# Supplementary note: a minibinder modeled against a Dabb family protein from Actinomycetes

The target is a Dabb family protein from Actinomycetes.

Target sequence: MSIRHIVLFKFRSGVTWADPRVAEAARMSKSHGQHIDEIQEWWAGPDVYRRDNSYDFAVMGLFADHDALSRYQAHPHHQKGTVLWRELATWIVLDLDEERARQETS

Starting binder sequence: SEEEKEDVKEYWDAVMRSPPGFSKEKLRQSAEFWKKLYPGLSMIEILEIALERAEEALKNAEEEGASEEKIKALKNHVEIFKELLEEEKQ

A model of the two together, with the target as the first chain:
Amino acid sequence: MSIRHIVLFKFRSGVTWADPRVAEAARMSKSHGQHIDEIQEWWAGPDVYRRDNSYDFAVMGLFADHDALSRYQAHPHHQKGTVLWRELATWIVLDLDEERARQETS
Amino acid sequence: SEEEKEDVKEYWDAVMRSPPGFSKEKLRQSAEFWKKLYPGLSMIEILEIALERAEEALKNAEEEGASEEKIKALKNHVEIFKELLEEEKQ
Repeated sequence: MSIRHIVLFKFRSGVTWADPRVAEAARMSKSHGQHIDEIQEWWAGPDVYRRDNSYDFAVMGLFADHDALSRYQAHPHHQKGTVLWRELATWIVLDLDEERARQETS
Repeated sequence: SEEEKEDVKEYWDAVMRSPPGFSKEKLRQSAEFWKKLYPGLSMIEILEIALERAEEALKNAEEEGASEEKIKALKNHVEIFKELLEEEKQ
């Protein structure tokens, strides 16, 4: 079962995109797709719509199975990102069954 | 590279979408971070992108009828990037 991994980040009070630590954390997260072999697909970027309930940044990845996701979470490169984000944001996570969640569009 | 410039552009657009009021020193520090990350880009190139994105954000805010406070803050960002560019060209 392929897993679609989704993480939404919300900046802590006083944290903004002008903070160099945010730029560093976002760049680190964006680079995971090039350094972590378990990642099959990778998206990362800031929210561009800016609703009242919008989060600030998101990543999305595709993993072959639960074990691949577990190795990604333990990967040193992923943990560098977690260390940087911990002081800057909180985040929420959702992991979907890719094959069941995928819907046709027209 | 053009990919590096797109990363810098995405960052500056996120800054411009943020609540306004960033100081000249904070914006300089942000530009210096990108120079360290992408040493093949010059500070002039990074700041030219910043100015372009700030001017586009100001234009869009004026066309959309944004608040006077937001327009004033975006004008201040444009002036800050012009100052930073002038300093780099000396």

Every structure and every binding outcome below is computed from modeled complexes of the two proteins; none is measured.

## Helix 1 against W17 and P46

Trial 1 makes the substitution V15Y in helix 1 of the binder, with the starting design as the parent sequence. Assessed computationally, V15Y underperforms the parent sequence. In the parent, binder V15 lies against W17 of the target. The tyrosine variant is not placed with confidence, so its own contacts cannot be read. A likely reason is size: a bulky ring has to fit where a compact aliphatic side chain sat. The parent stays as it is.

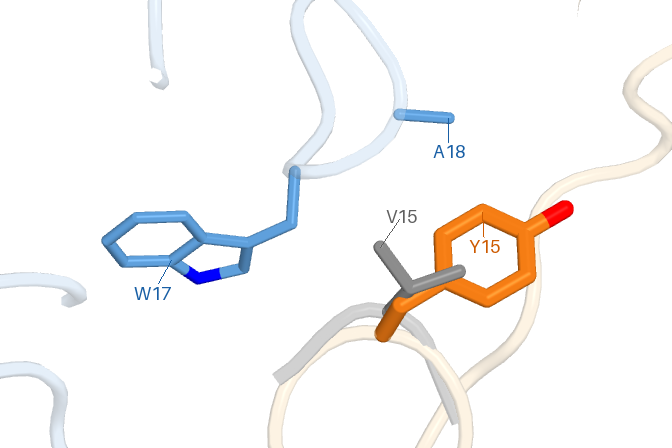
Close-up of binder V15Y laid onto the earlier pose, with the old side chain gray, the new one orange, and target residues W17 and A18 blue. The close-ups each come from a single predicted structure, whose polar contacts are dashed; a bond that most other predictions lack is treated as absent in the text.

Trial 2 makes the substitution A14Q, one position earlier in the same helix. The A14Q variant is predicted to be a weaker binder than the parent sequence. Binder A14 is a small contact between W17 and P46 of the target. The model gives no reliable placement for the glutamine. Plausibly, a longer polar side chain suits these largely nonpolar neighbors less well than a methyl group. A14 is retained.

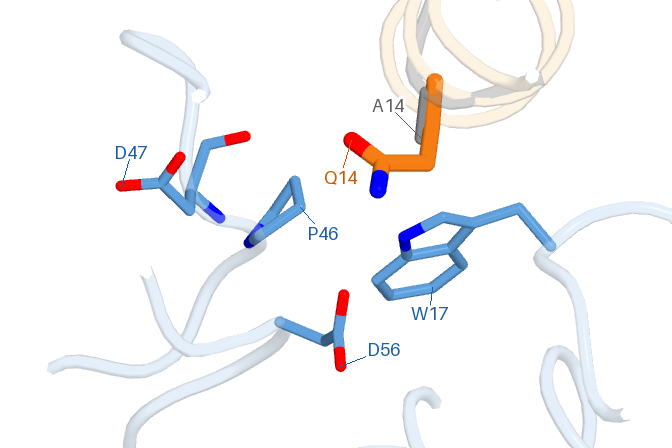
Close-up of binder A14Q laid onto the earlier pose, with target residues W17, P46, D47 and D56.

## The loop at position 22 and helix 2 at position 33

Trial 3 makes the substitution F22W in the loop after helix 1. With F22W in place, the target is expected to be engaged worse than by the parent sequence. Binder F22 touches T16 and A18 of the target, and the model cannot settle how tryptophan would replace it. Both side chains are aromatic, so the larger size of tryptophan is the likelier difficulty. F22 is kept.

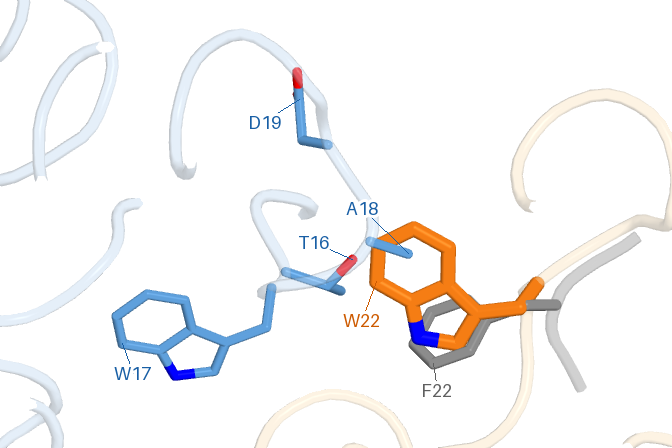
Close-up of binder F22W laid onto the earlier pose, with target residues T16, W17, A18 and D19.

Trial 4 makes the substitution F33T in helix 2. Against the parent sequence, F33T likely wins on binding, by the model's estimate. Binder F33 rests on P20 of the target, and T33 keeps that contact with a much smaller, more polar side chain. The large ring may simply not be needed here, although the contacts alone do not show where the gain arises. F33T is carried forward, and the sequence containing it becomes the parent.

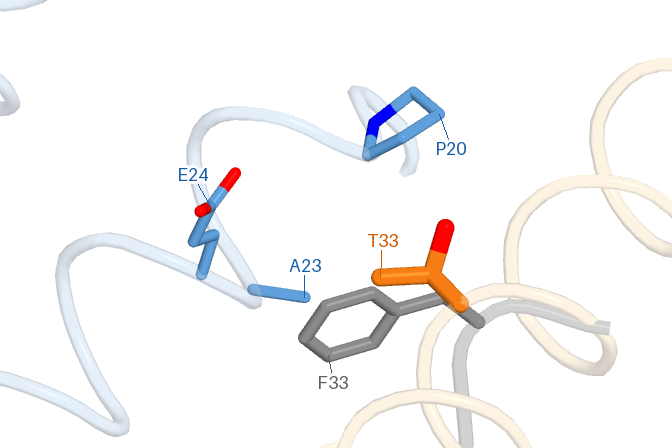
Close-up of binder F33T, with target residues P20, A23 and E24.

## Positions 7, 14 and 22 together

Trial 5 combines D7N+A14D+F22L, two substitutions in helix 1 and one in the loop. The combined change seems to do nothing to predicted binding. The binder shifts in its modeled pose. D7 gives up its salt bridge with target K30, and N7 meets target R27 instead; D14 and L22 hold no steady contact with the target. Binder E10 also loses its salt bridge with K30 and its contact with P46. Binder Y11 leaves W17 but gains contacts with A18 and P20, including a hydrogen bond to the A18 backbone. These gains may offset the losses, but the trial cannot separate the three substitutions. None is carried forward.

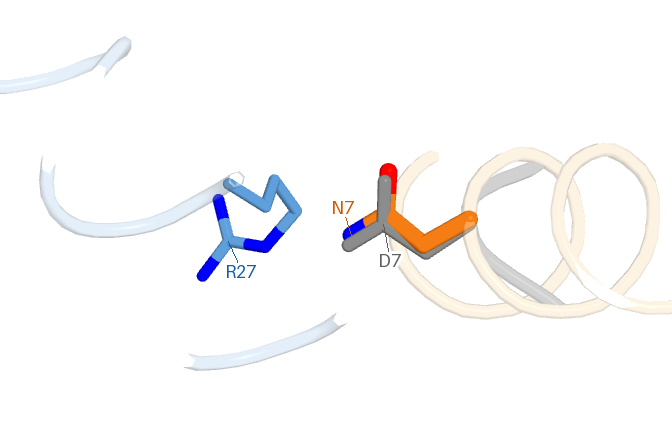
Close-up of binder D7N, with the old binder laid onto the new pose and target residue R27.

## Position 18 beside T16 and W17

Trial 6 makes the substitution S18E, in the loop that follows helix 1. Assessed computationally, S18E outperforms the parent sequence. Binder S18 makes only marginal contact with target W17. E18 lies against both T16 and W17, and its side chain hydrogen-bonds to the W17 backbone. Binder V15 also gains a contact with target A18. The longer, acidic side chain probably helps by reaching a polar partner that serine does not. S18E joins F33T in the parent sequence.

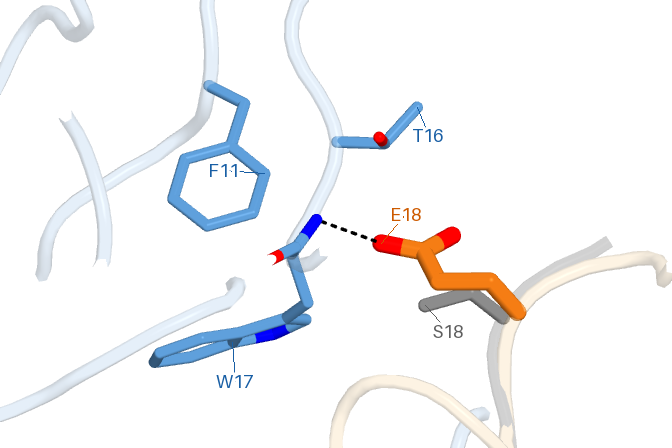
Close-up of binder S18E, with target residues F11, T16 and W17.

## Helix 2 beside A18

Trial 7 makes the substitution K26F, near the start of helix 2. The K26F variant is predicted to be a far weaker binder than the parent sequence. Binder K26 touches target A18. F26 keeps that contact and adds D19 and P20, while binder D7 forms a salt bridge with target K30. On paper the interface grows, so the contacts do not explain the large loss. K26 stays.

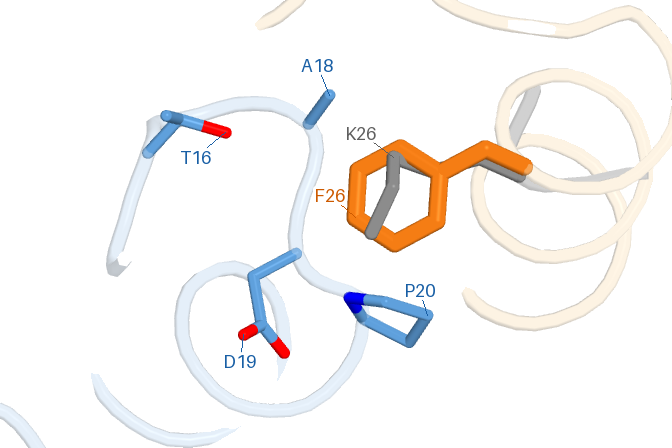
Close-up of binder K26F, with target residues T16, A18, D19 and P20.

Trial 8 makes the substitution K26H at the same position. With K26H in place, the target is expected to be engaged far worse than by the parent sequence. Here the contact with target A18 shrinks to almost nothing. Histidine is shorter and more rigid than lysine, which may be why it covers A18 poorly. K26 again stays.

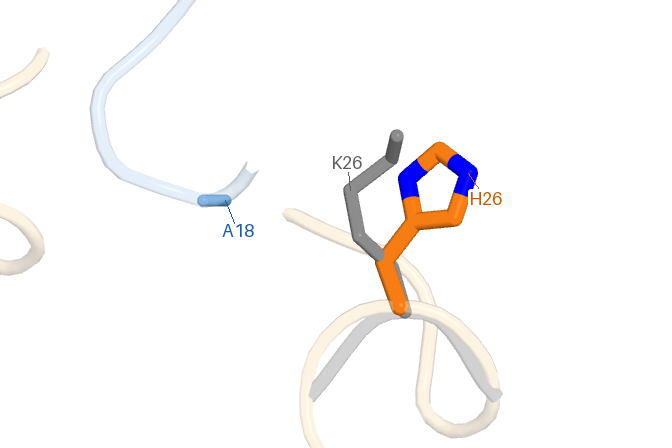
Close-up of binder K26H, with target residue A18.

Trial 9 combines F22Y+K26Y+Q29L+S30R, one substitution in the loop and three in helix 2. Against the parent sequence, this combination likely loses on binding by a wide margin, as modeled. In the parent, binder F22 touches T16 and A18, K26 touches A18, Q29 grazes P20, and the side chain of S30 hydrogen-bonds to the A18 backbone. None of the replacements is placed reliably. Putting a large arginine where the small S30 sits may contribute, but the four effects cannot be separated. The parent is unchanged.

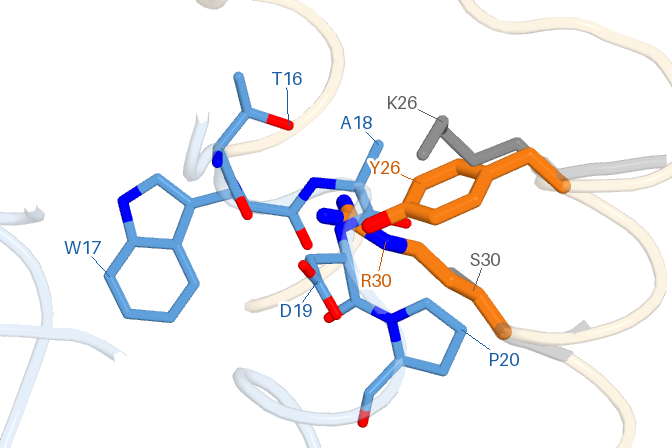
Close-up of binder S30R and K26Y laid onto the earlier pose, with target residues T16, W17, A18, D19 and P20.

## R17 and the target stretch from D47 to R50

Trial 10 combines D7E+R17L+E18Q+Y38H, reaching from helix 1 to the loop after helix 2. The combined change seems to hurt predicted binding badly. In the parent, binder D7 touches K30, and R17 hydrogen-bonds to the D47 backbone while lying against V48 and R50. E18 holds T16 and W17, and Y38 hydrogen-bonds to R27. The model is not confident of any replacement contact. R17L removes a polar, charged group and E18Q removes a charge; either could matter, but neither is isolated. Nothing is carried forward.

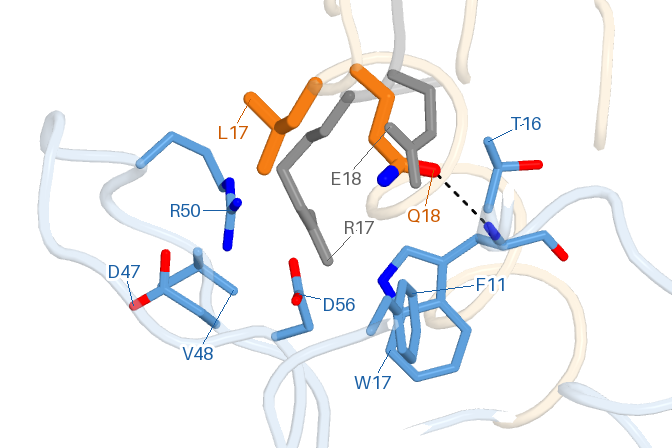
Close-up of binder E18Q and R17L, with target residues F11, T16, W17, D47, V48, R50 and D56.

Trial 11 makes the substitution R17Y alone. Assessed computationally, R17Y falls far short of the parent sequence. The arginine's contacts with target V48 and R50, and its side-chain hydrogen bond to the D47 backbone, have no dependable replacement in the model. Tyrosine can still form hydrogen bonds, but it lacks arginine's long, flexible, charged chain, a plausible source of the loss. R17 is kept.

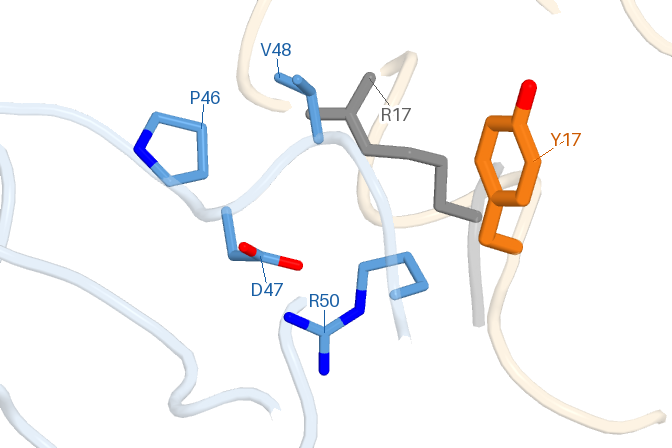
Close-up of binder R17Y laid onto the earlier pose, with target residues P46, D47, V48 and R50.

## Helix 1, the loop and helix 2 around A18

Trial 12 combines W12F+F22P+K26M+Q29E. The variant is predicted to be a stronger binder than the parent sequence. Position 12 has no steady target contact before or after. P22 keeps the contact with target A18 but gives up T16, M26 keeps A18, and E29 still only grazes P20. Binder Y11 gains a hydrogen bond to the A18 backbone, while binder E18 now sits near target D56, a pairing of like charges. Methionine may suit position 26 because it is long and flexible like lysine, yet the gain cannot be assigned to any one substitution. All four enter the parent sequence.

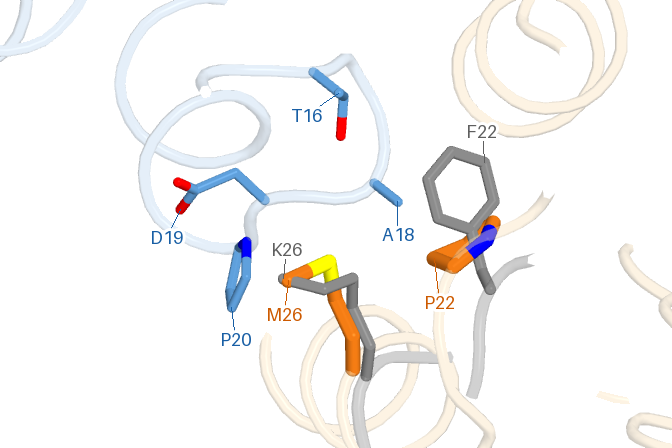
Close-up of binder K26M and F22P, with target residues T16, A18, D19 and P20.

## Both helices from W17 to E24

Trial 13 combines V15E+R17D+S30Y+T33V. With these in place, the target is expected to be engaged far worse than by the parent sequence. The parent uses binder V15 against W17 and A18, R17 against V48 and R50, S30 for a hydrogen bond to the A18 backbone, and T33 against E24. The model offers no trustworthy pose for the replacements. Placing a charge at the nonpolar position 15 is one possible cause among several. The parent stands.

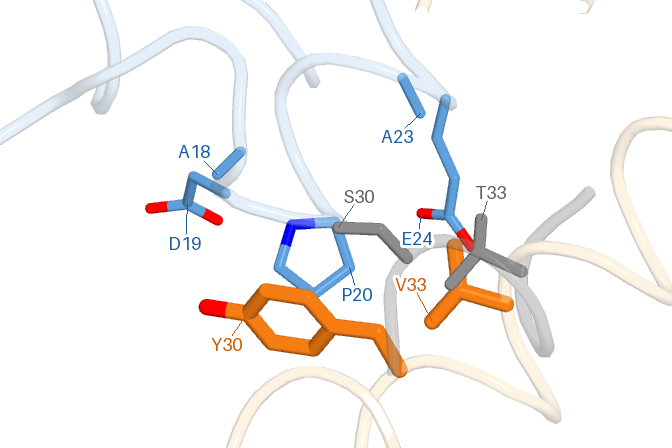
Close-up of binder S30Y and T33V laid onto the earlier pose, with target residues A18, D19, P20, A23 and E24.

Trial 14 combines D7Q+E18D+L27F+L37I. Against the parent sequence, this combination likely loses heavily on binding, according to the model. Binder D7 touches K30, E18 engages T16 and the W17 backbone, L27 is at the edge of A18, and L37 lies against E24 and R27. How the new side chains meet the target remains unresolved. E18D keeps the charge but shortens the side chain, which may weaken its reach; the other three substitutions could matter as much. None is kept.

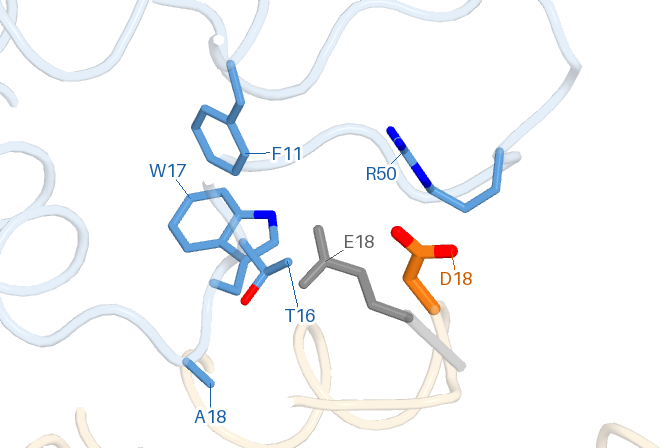
Close-up of binder E18D, with target residues F11, T16, W17, A18 and R50.

## Positions away from the target

Trial 15 combines K5I+L41I+K70R, in helix 1, a loop and helix 4. The combined change seems to help predicted binding. None of the three positions has a steady target contact before or after, so the interface does not explain the gain. An effect on the binder's own fold is possible but not shown. All three are carried forward.

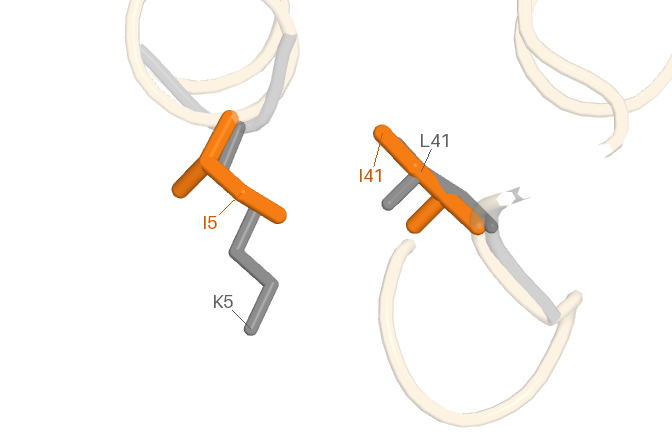
Close-up of binder K5I and L41I, with no target residue close enough to be drawn.

Trial 16 makes the substitution G21A in the loop after helix 1. Assessed computationally, G21A performs like the parent sequence. Neither glycine nor alanine makes a steady target contact, which is consistent with an outcome this flat. G21 stays.

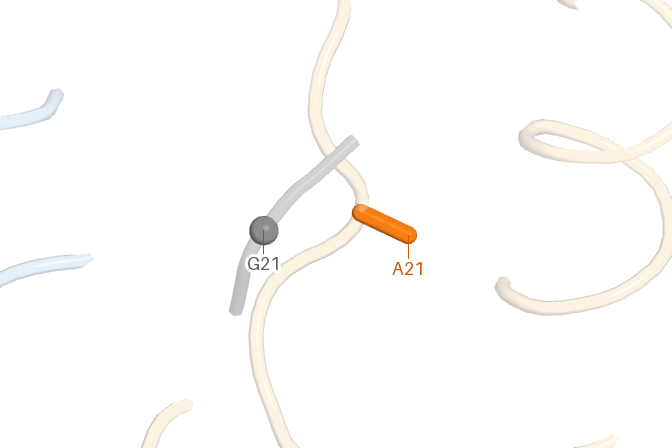
Close-up of binder G21A, with no target residue close enough to be drawn.

Trial 17 combines M16Q+P20Y+G21A, at the end of helix 1 and in the loop. The variant is predicted to be no different from the parent sequence in binding. All three binder positions lack steady target contacts before and after, so even the change from proline to a large aromatic side chain leaves the modeled interface untouched. The parent is unchanged.

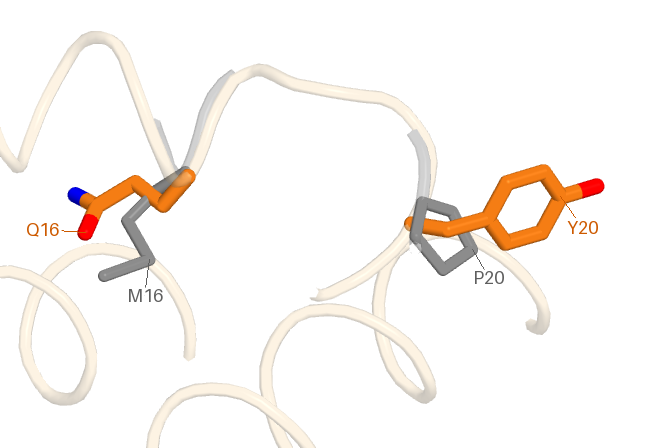
Close-up of binder M16Q and P20Y, with no target residue close enough to be drawn.

## The complete design

The best design overall is the parent that emerges from trial 15. It carries K5I+W12F+S18E+F22P+K26M+Q29E+F33T+L41I+K70R and is predicted to bind far better than the starting design.

Final binder sequence: SEEEIEDVKEYFDAVMREPPGPSKEMLRESAETWKKLYPGISMIEILEIALERAEEALKNAEEEGASEERIKALKNHVEIFKELLEEEKQ

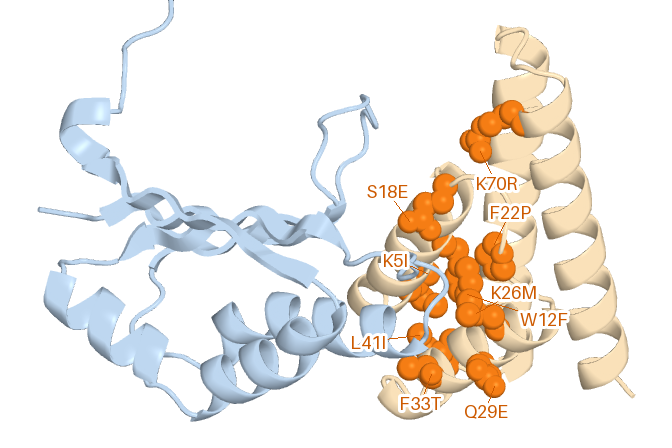
The whole final complex, with the target pale blue, the binder pale orange, and the side chains that differ from the start shown as orange spheres.

## What this target wants from a binder

The predictions favor a binder whose helix 1 covers target W17 and P46 with compact side chains. Valine at position 15 and alanine at 14 serve this role; V15Y and A14Q are each predicted to weaken binding, though A14D is tolerated within one combination. Next to them, position 17 favors arginine, which reaches V48 and R50. Tyrosine alone is predicted to be very costly there, and leucine and aspartate appear only in combinations that fail badly.

Position 18 favors glutamate, which engages T16 and W17, despite its closeness to D56. Glutamine and aspartate both occur in poor combinations, so a need for both length and charge is suggested, not proven. Around A18, position 26 favors a long, flexible side chain, lysine or methionine, over phenylalanine or histidine. Position 22 accepts proline in a successful combination, while tryptophan is unfavorable.

Threonine is preferred to phenylalanine at position 33, near P20 and E24. The acidic D7 and E10 face K30, and W34, L37 and Y38 meet R27; E10 and W34 are never varied, and the others change only in combinations, so their individual value remains open. Finally, substitutions away from the target can matter, as trial 15 suggests, even when no contact explains why.